# Designing a minibinder against a Sphingomonas pili assembly chaperone

The target was a Sphingomonas protein containing a pili assembly chaperone N-terminal domain: MAGGYGVVLATGIAPLQAQSLSVSPVTFNLAASQQATSLTVRNDGAEETVVQIRPFAWTQQPEDVLAPAGDVVVSPRIVTIPPHSNQVFRVLVRHKATSKELTYRLILDQIPRASEPGAVRMVLRISMPIFVEPVAPANPGVRIRLAHRDGDTVLVLENPGARHETLRNVVLRDTNGAPIAIKNGGSPYLLAGATRELPVQDMLVQPAVDGRYRLTMEGGKGPITVALAR

The starting design was a 77-residue minibinder: MKPVAEATLKPRVENDNLYVELEDIHVSDEEIDEDEVELELDWYKITLKKDGTVKVEPTEKFEEFKKKMEEKLKERR

This is the structural model for those sequences.
Amino acid sequence: MAGGYGVVLATGIAPLQAQSLSVSPVTFNLAASQQATSLTVRNDGAEETVVQIRPFAWTQQPEDVLAPAGDVVVSPRIVTIPPHSNQVFRVLVRHKATSKELTYRLILDQIPRASEPGAVRMVLRISMPIFVEPVAPANPGVRIRLAHRDGDTVLVLENPGARHETLRNVVLRDTNGAPIAIKNGGSPYLLAGATRELPVQDMLVQPAVDGRYRLTMEGGKGPITVALAR
Amino acid sequence: MKPVAEATLKPRVENDNLYVELEDIHVSDEEIDEDEVELELDWYKITLKKDGTVKVEPTEKFEEFKKKMEEKLKERR
């Protein structure tokens, strides 16, 4: 009973955090002339961990599609990282972009080791984009329209450019400036030449005086506001 | 508000072990102005640093859950 007064005196050394990883970088932007890069993974935890890196070719049709990437080499592909240690992974992209950005994903997996029954562990899977810069003019911008299908409304976003666009903070607004909900699940990217559709919820709102809605989204150069016809 | 990482938490049981998978982590390719940005949820914390480093670690709530669950699983052995 006296042990209750010494709140910490009854226990041994507290366990260290079971899992903690630091990954750098998590987005790869390769110049047109650049074919090599690297990834550093640090095991910040107290136990060794096994990390596997797998490359995939990445397209949108219209959802993200990953396929084996025979033109990307990662070395090592799998390794045990000791506690409080780091590992460099080398990444080589064998192909160069031409008129359109090449896009890949590296997937980092922590591979749990066999352990005695009764363990609880957090394991990570991190998907990291690789963008290989094309030799091409600047993007002309995202083409945006509303489409109506069987009582549903979707926001259609088309990227005619040679480079991806980032879809952040996409807000559709009604006549009074009130936000209309848009489902933007999944990837924040709109790949070169891709078209995505975002469902618009609750489209009973009347258009603005000019018969249009206002779309605001965060682009790479700041917010973008577009008036949309029905 | 600057873009941050988003993630999906997915529990999986295998061979009487509980794995809590944190997958579909998507990190913005935009630069942040702060030295770091933290996203803390019930069981995990993601730290995005200005240099592009992402750190992922369990929270205190996860460690409490882990401790309780491991005790229960040991009693079943």
């Amino acid at each position: 009973m006296a042990g209750g007064y010494g709140v910490v005196l009854a226990t041994g050394i507290a366990p260290l955090q079971a899992q903690s990883l630091s990954v750098s970088p998590v987005t790869f932007n390769l110049a047109a002339s650049q074919q090599a890069t690297s990834l550093t993974v640090r095991n910040d935890g107290a136990e060794e961990t096994v990390v596997q890196i797998r490359p995939f070719a990445w397209t949108q049709q219209p959802e993200d599609v990953l396929a084996p990437a025979g033109d990307v080499v990662v070395s090592p592909r799998i390794v045990t990282i000791p506690p409080h240690s780091n590992q460099v992974f080398r990444v080589l992209v064998r192909h160069k972009a031409t008129s359109k950005e090449l896009t890949y994903r590296l997937i980092l997996d922590q591979i749990p080791r066999a352990s005695e029954p009764g363990a609880v562990r957090m394991v990570l899977r991190i998907s990291m984009p690789i963008f290989v810069e094309p030799v091409a003019p600047a993007n002309p911008g995202v083409r945006i329209r509303l489409a109506h299908r069987d009582g549903d409304t979707v926001l259609v976003l088309e990227n005619p450019g040679a480079r991806h666009e980032t879809l952040r903070n996409v807000v559709l607004r009604d006549t009074n400036g009130a936000p209309i909900a848009i489902k933007n699940g999944g990837s924040p990217y709109l790949l070169a030449g891709a078209t995505r559709e975002l469902p618009v919820q609750d489209m009973l709102v009347q258009p603005a005086v000019d018969g249009r809605y206002r779309l605001t989204m965060e682009g790479g150069k700041g917010p973008i506001t577009v008036a949309l016809a029905r | 508000m600057k873009p941050v990482a988003e993630a999906t938490l997915k529990p999986r049981v295998e061979n009487d072990n509980l794995y809590v998978e944190l997958e579909d982590i998507h990190v913005s390719d935009e630069e942040i102005d702060e030295d770091e940005v933290e996203l803390e949820l019930d069981w995990y914390k993601i730290t995005l640093k200005k240099d592009g480093t992402v750190k992922v670690e369990p929270t205190e709530k996860f460690e409490e859950f882990k401790k309780k669950m491991e005790e229960k699983l040991k009693e079943r052995r």

In the starting complex, binder strand 2 paired with the target's Ala119–Arg125 segment and binder strand 5 with the target's Leu21–Val23, while the binder's helix lay against target Gly118–Met122. Every structure and effect on binding described here is a model's prediction, plausible but never measured.

Each candidate was made from the incumbent, the best design so far, and compared with it. Its mutations were carried forward only if it outperformed the incumbent.

## Strand 2 and the helix

The first candidate, N17Y with Y19R, matched the incumbent in silico. Binder residue 17 traded a hydrogen bond to the target's Ala119 backbone for packing on Pro112, Arg121 and Val123, the patch that binder Tyr19 had covered. The new arginine formed a salt bridge with target Asp109 but sat near the like-charged Arg125, so gains and losses may have cancelled.

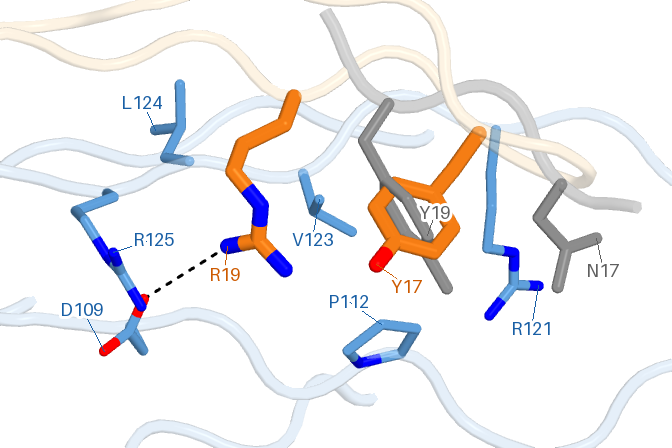
N17Y and Y19R near target Asp109, Pro112, Arg121, Val123 and Arg125, with the old binder laid onto the new pose, old side chains gray, new ones orange and target residues blue. Throughout, dashed lines are the polar contacts of just the one model drawn; some don't hold up in repeat predictions, and the text doesn't count them.

Combining L18W, D29S, V56L and E70Y underperformed in silico. Binder Leu56 added packing on target Ile126, but Trp18 paired further along the target strand in a shifted pose. Binder Tyr70 lost the glutamate's hydrogen bond to the target's Val120 backbone, one possible cost among several.

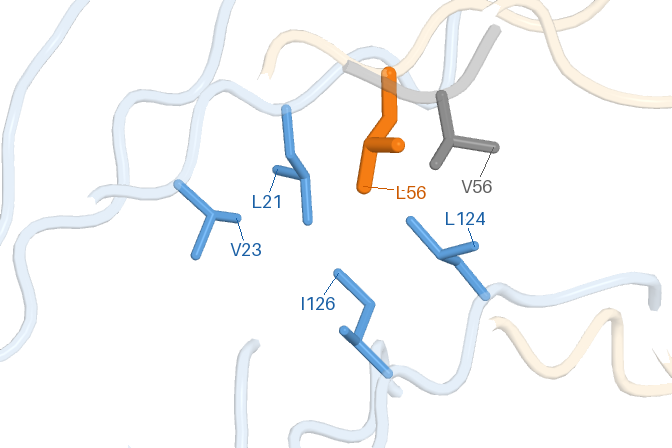
V56L beside target Leu21, Val23, Leu124 and Ile126.

With D16M, F62R, E63D and E70D, the candidate drew level in silico. The pose moved, and binder residue 16 lost its backbone bond to target Gly118. However, binder Arg62 bonded to the target's Met122 backbone and Asp70 to that of Ala119 and Val120, suggesting that a shorter carboxylate could serve this exposed backbone too.

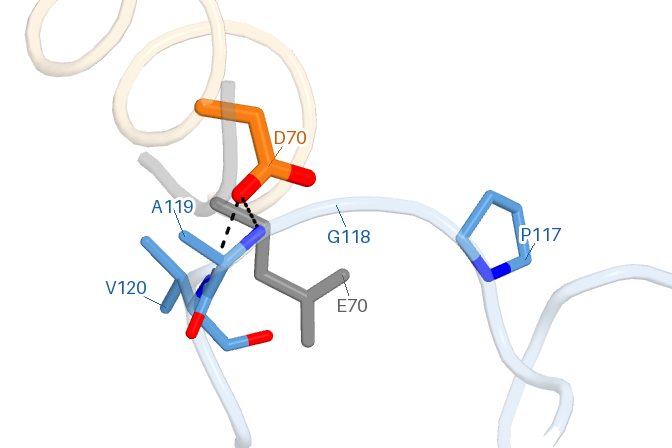
E70D beside target Gly118, Ala119 and Val120, with the old binder laid onto the new pose.

A candidate carrying N17W, I25L, F62Y and F65L underperformed in silico. As the pose shifted, binder Trp17 left target Ala119 for Pro112 and Val123, and Leu25 left Ile126 for Val26. Both helix mutations loosened contact with target Val120, which may have left its greasy side chain poorly covered.

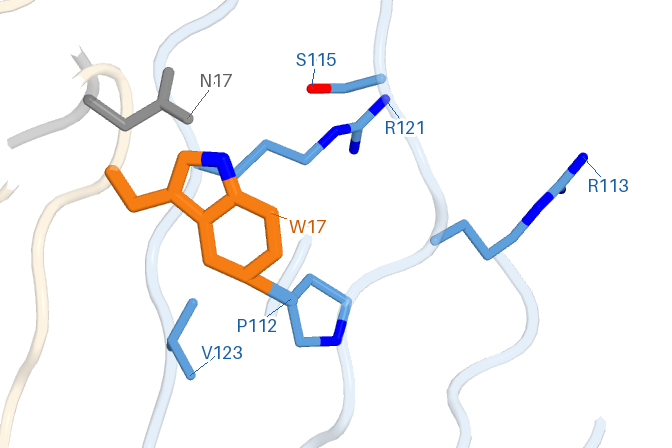
N17W near target Pro112, Arg121 and Val123, with the old binder laid onto the new pose.

R12T and M69Y together also underperformed in silico. Binder position 12 had no stable target contact before or after. Binder Tyr69 reached target Gly118 with a hydrogen bond but gave up the methionine's packing on Val120, and binder Lys66 lost its bond to the Val120 backbone. The exchange was apparently unfavourable.

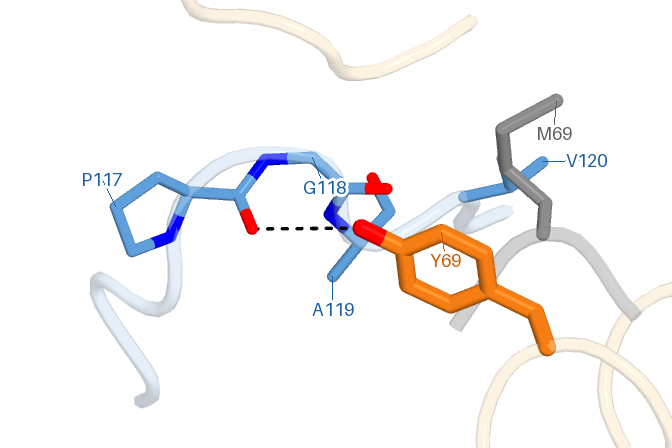
M69Y beside target Gly118, Ala119 and Val120, with the old binder laid onto the new pose.

## Strand 5 and the neighbouring strand pairing

The pair E21D and P58T outperformed the incumbent in silico and replaced it. Binder residue 21 only grazed target Val123 in either form. Proline, lacking an amide hydrogen, had simply packed on target Met122. Threonine kept that contact and bonded to the target's Gln19 backbone through both main chain and side chain, plausibly extending the strand pairing. Binder Asp29 and Glu30 also gained salt bridges to target Arg168.

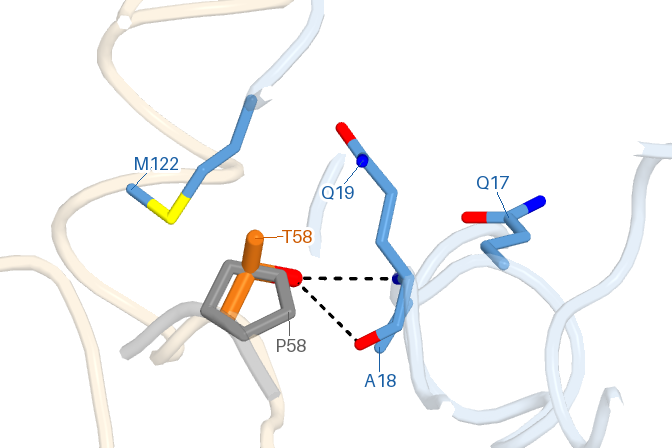
P58T beside target Ala18, Gln19 and Met122.

I25M, V54M and K66F underperformed by a wide margin in silico. Binder Met54 packed more broadly, on target Val23, Val26 and Ile126, but Met25 lost the backbone pairing with Arg125 and Ser127. Binder Phe66 could not donate the lysine's hydrogen bond to target Val120. The pose shifted, breaking the bonds from binder Asp16 and Asn17 to target Gly118 and Ala119.

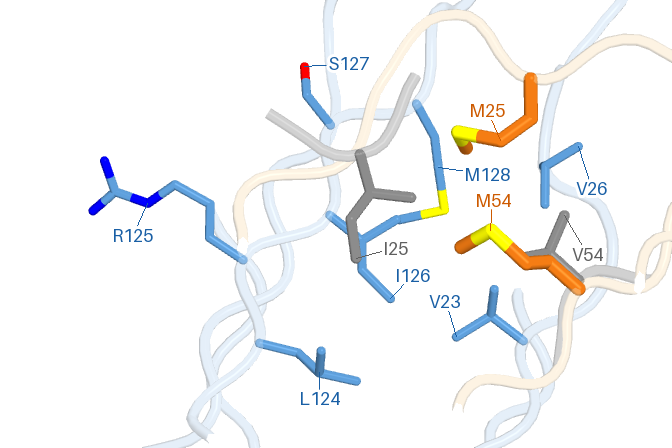
V54M and I25M among target Val23, Val26, Arg125, Ile126 and Ser127.

The candidate bearing N17M and H26F underperformed in silico. Binder Phe26 packed on target Arg168, whereas the histidine had only brushed Arg105. Binder Met17, without the asparagine's amide, lost the bonds to target Gly118 and Ala119, and strand 2 slid along its partner. Asparagine may help set this register, although tyrosine had been tolerated alongside Y19R.

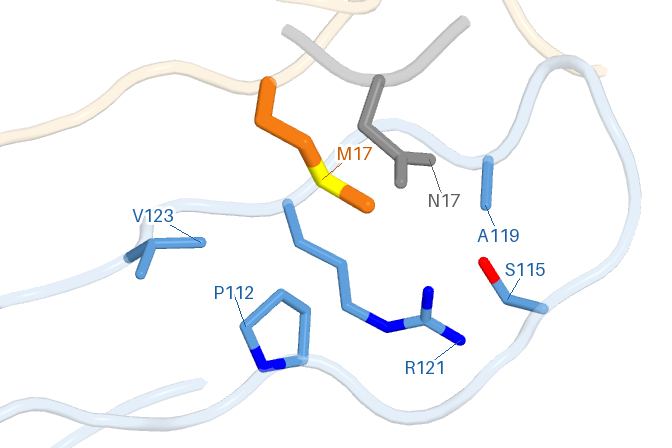
N17M near target Ala119, Arg121 and Val123, with the old binder laid onto the new pose.

Together, I25S, W43I and E57S underperformed heavily in silico. Binder Ser57 gained a hydrogen bond to target Gln17, while residue 43 lost a marginal contact with Met122. Binder Ser25 lost both its backbone pairing and its packing on target Ile126, and the pose moved. Isoleucine's branched, strand-favouring side chain may have steadied this stretch.

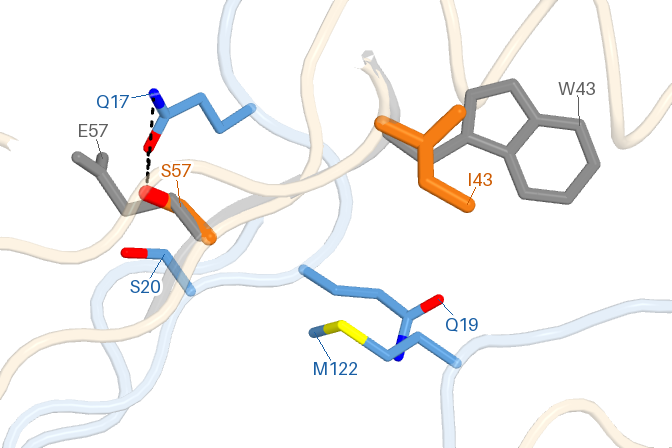
E57S and W43I near target Gln17, Ser20 and Met122.

K2H with T58L likewise underperformed markedly in silico. Binder residue 2 had hardly met the target. Binder Leu58 kept the main-chain bond and packing at target Gln19 but had no hydroxyl for the side-chain bond, and the salt bridges from binder Asp29 and Glu30 to target Arg168 disappeared. Packing alone seemed a poor substitute for threonine's polar contact.

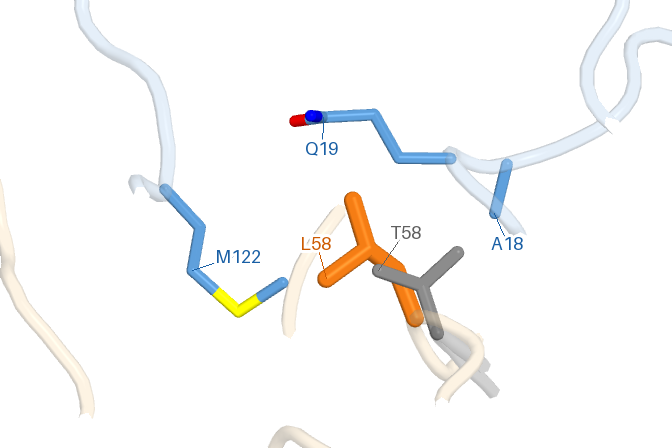
T58L beside target Ala18, Gln19 and Met122.

## The helix and the target's loops

The mutations R12Q and L73I underperformed in silico. Binder residue 12 lost faint contacts with target Pro112 and Val123, and residue 73 still packed on Gly118. Strand 2 slipped and lost its bonds to target Gly118 and Ala119, though the local contacts did not explain why.

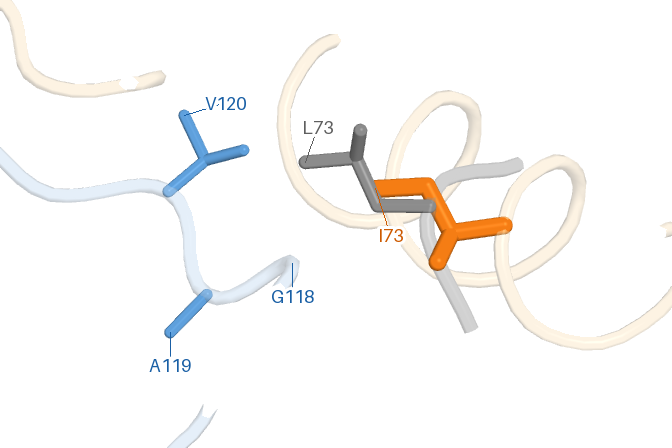
L73I beside target Gly118, Ala119 and Val120.

So too did E63D with K67N underperform in silico. Binder Asp63 added a hydrogen bond to the target's Ala18 backbone, and position 67 remained without stable contact. The pose again shifted away from target Gly118 and Ala119, for no evident local reason.

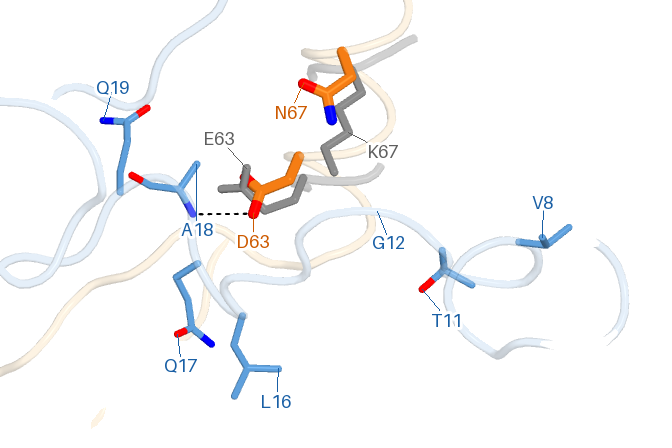
E63D and K67N near target Gln17, Ala18 and Gln19.

## The paired strands and their flanks

A5W, L18I and V54L outperformed the incumbent in silico, and all were carried forward. Binder position 5 stayed clear of the target, and Ile18 kept the leucine's contacts. Binder Leu54 retained target Val23 and Val26 while reaching Ile126, perhaps filling this hydrophobic patch better. Methionine had also reached it in a much poorer candidate, so that contact alone was no guarantee.

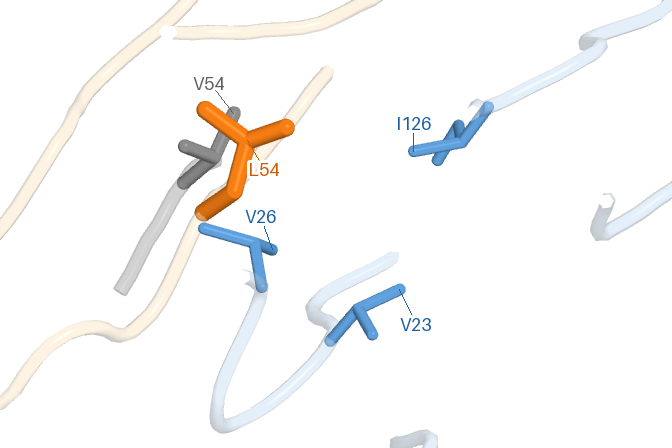
V54L beside target Val23, Val26 and Ile126.

The set N17D, W43M and T58L underperformed severely in silico. Binder Asp17 swapped its bonds to the target's Gly118 and Ala119 backbone for a salt bridge with Arg121, and Met43 made no stable contact. Binder Leu58 lost its hydrogen bonds to target Gln19. With the register displaced, both strands appeared to have lost an anchor.

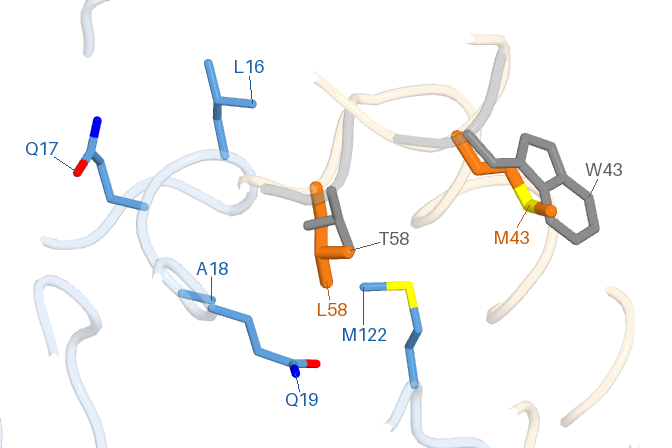
T58L and W43M near target Gln19 and Met122.

K2S, T58L and K66L underperformed drastically in silico. The model could not place this binder reliably, so no new contacts could be assigned. The mutations removed side chains that had bonded to the target's Gln19 and Val120 backbone, a possible cause.

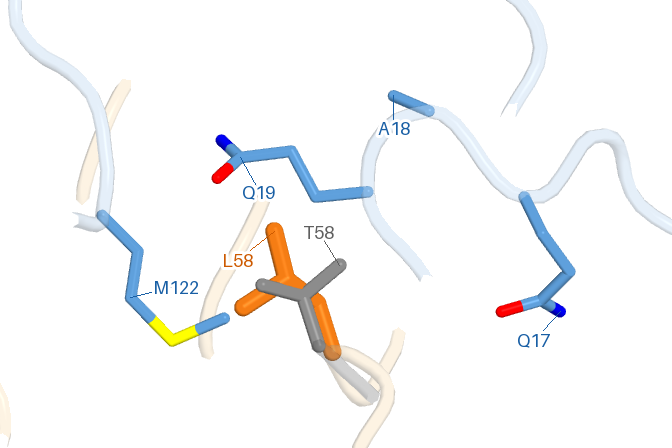
T58L near target Ala18, Gln19 and Met122.

Pairing E38W with E70Y gave a candidate that greatly underperformed in silico. Binder position 38 had no stable target contact either way. Binder Glu70 had packed on target Ala119 and Val120, bonded to the Val120 backbone and formed a salt bridge with Arg121. Tyrosine kept none of this and the pose shifted, consistent with a preference for an acid here.

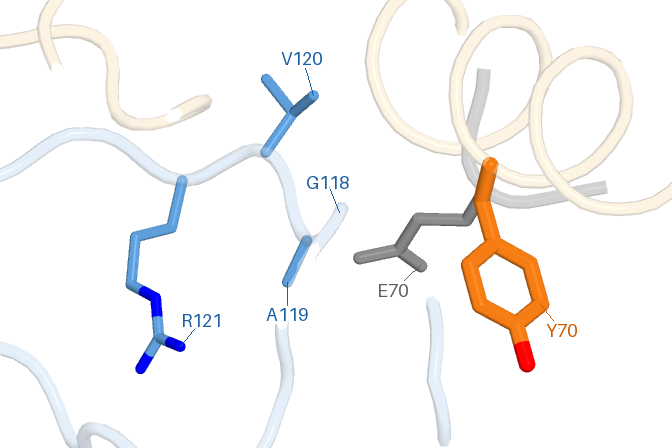
E70Y near target Ala119, Val120 and Arg121.

The candidate with P3D, D24I, H26Y and L39F outperformed the incumbent in silico and took its place. Binder positions 3 and 39 stayed marginal to or outside the interface. Where the aspartate had only skimmed target Arg125, binder Ile24 packed on Leu124 and paired with Arg125 and Ser127. Binder Tyr26, replacing a loosely engaged histidine, packed on target Val26 and Pro129 and made backbone bonds with Arg105 and Ser127. These changes probably consolidated the end of strand 2, even as binder Ile25 moved from target Ile126 to Ser127.

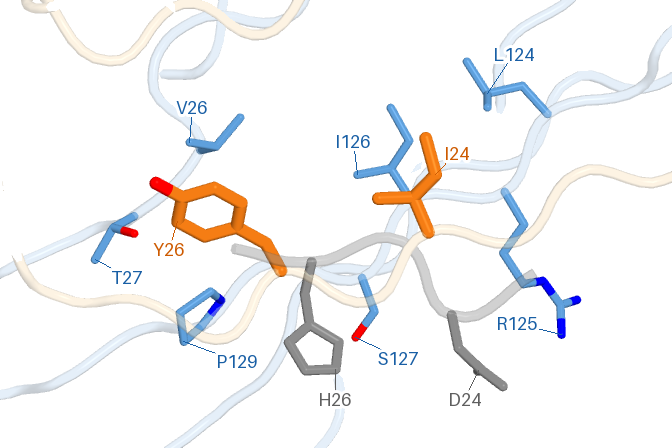
H26Y and D24I among target Val26, Leu124, Arg125, Ser127 and Pro129.

## What the target wants from a binder

This last candidate was the best overall. It carried P3D, A5W, L18I, E21D, D24I, H26Y, L39F, V54L and P58T, had a confidently predicted interface, and far outperformed the starting design in silico.

Its sequence was: MKDVWEATLKPRVENDNIYVDLEIIYVSDEEIDEDEVEFELDWYKITLKKDGTLKVETTEKFEEFKKKMEEKLKERR

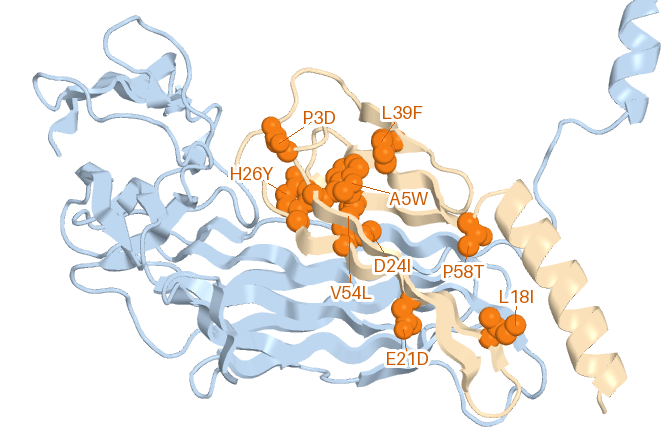
The final complex, with the target pale blue, the binder pale orange and side chains that differ from the start as orange spheres.

Mutations always came in groups, so individual preferences remain inferences. The predictions favoured two paired binder strands, one along target Gly118–Ser127 and the other along Gln19–Val26. On the binder, they favoured asparagine at 17 and threonine at 58 to bond with exposed target backbone. Aliphatic side chains at 18, 22, 24, 54 and 56 covered target Val120, Met122, Leu124, Ile126 and Val26, with isoleucine retained at 25 and tyrosine at 26 reaching target Pro129. The favoured helix enclosed target Val120 with binder Phe65 and Met69 and bonded to its backbone through Lys66 and an acid at 70.

The predictions disfavoured candidates with leucine at binder position 58, a hydrophobic residue at 66, tyrosine at 69 or 70, or a replacement for Ile25. New side-chain contacts seldom compensated when strand 2 slipped away from the target's Gly118 and Ala119.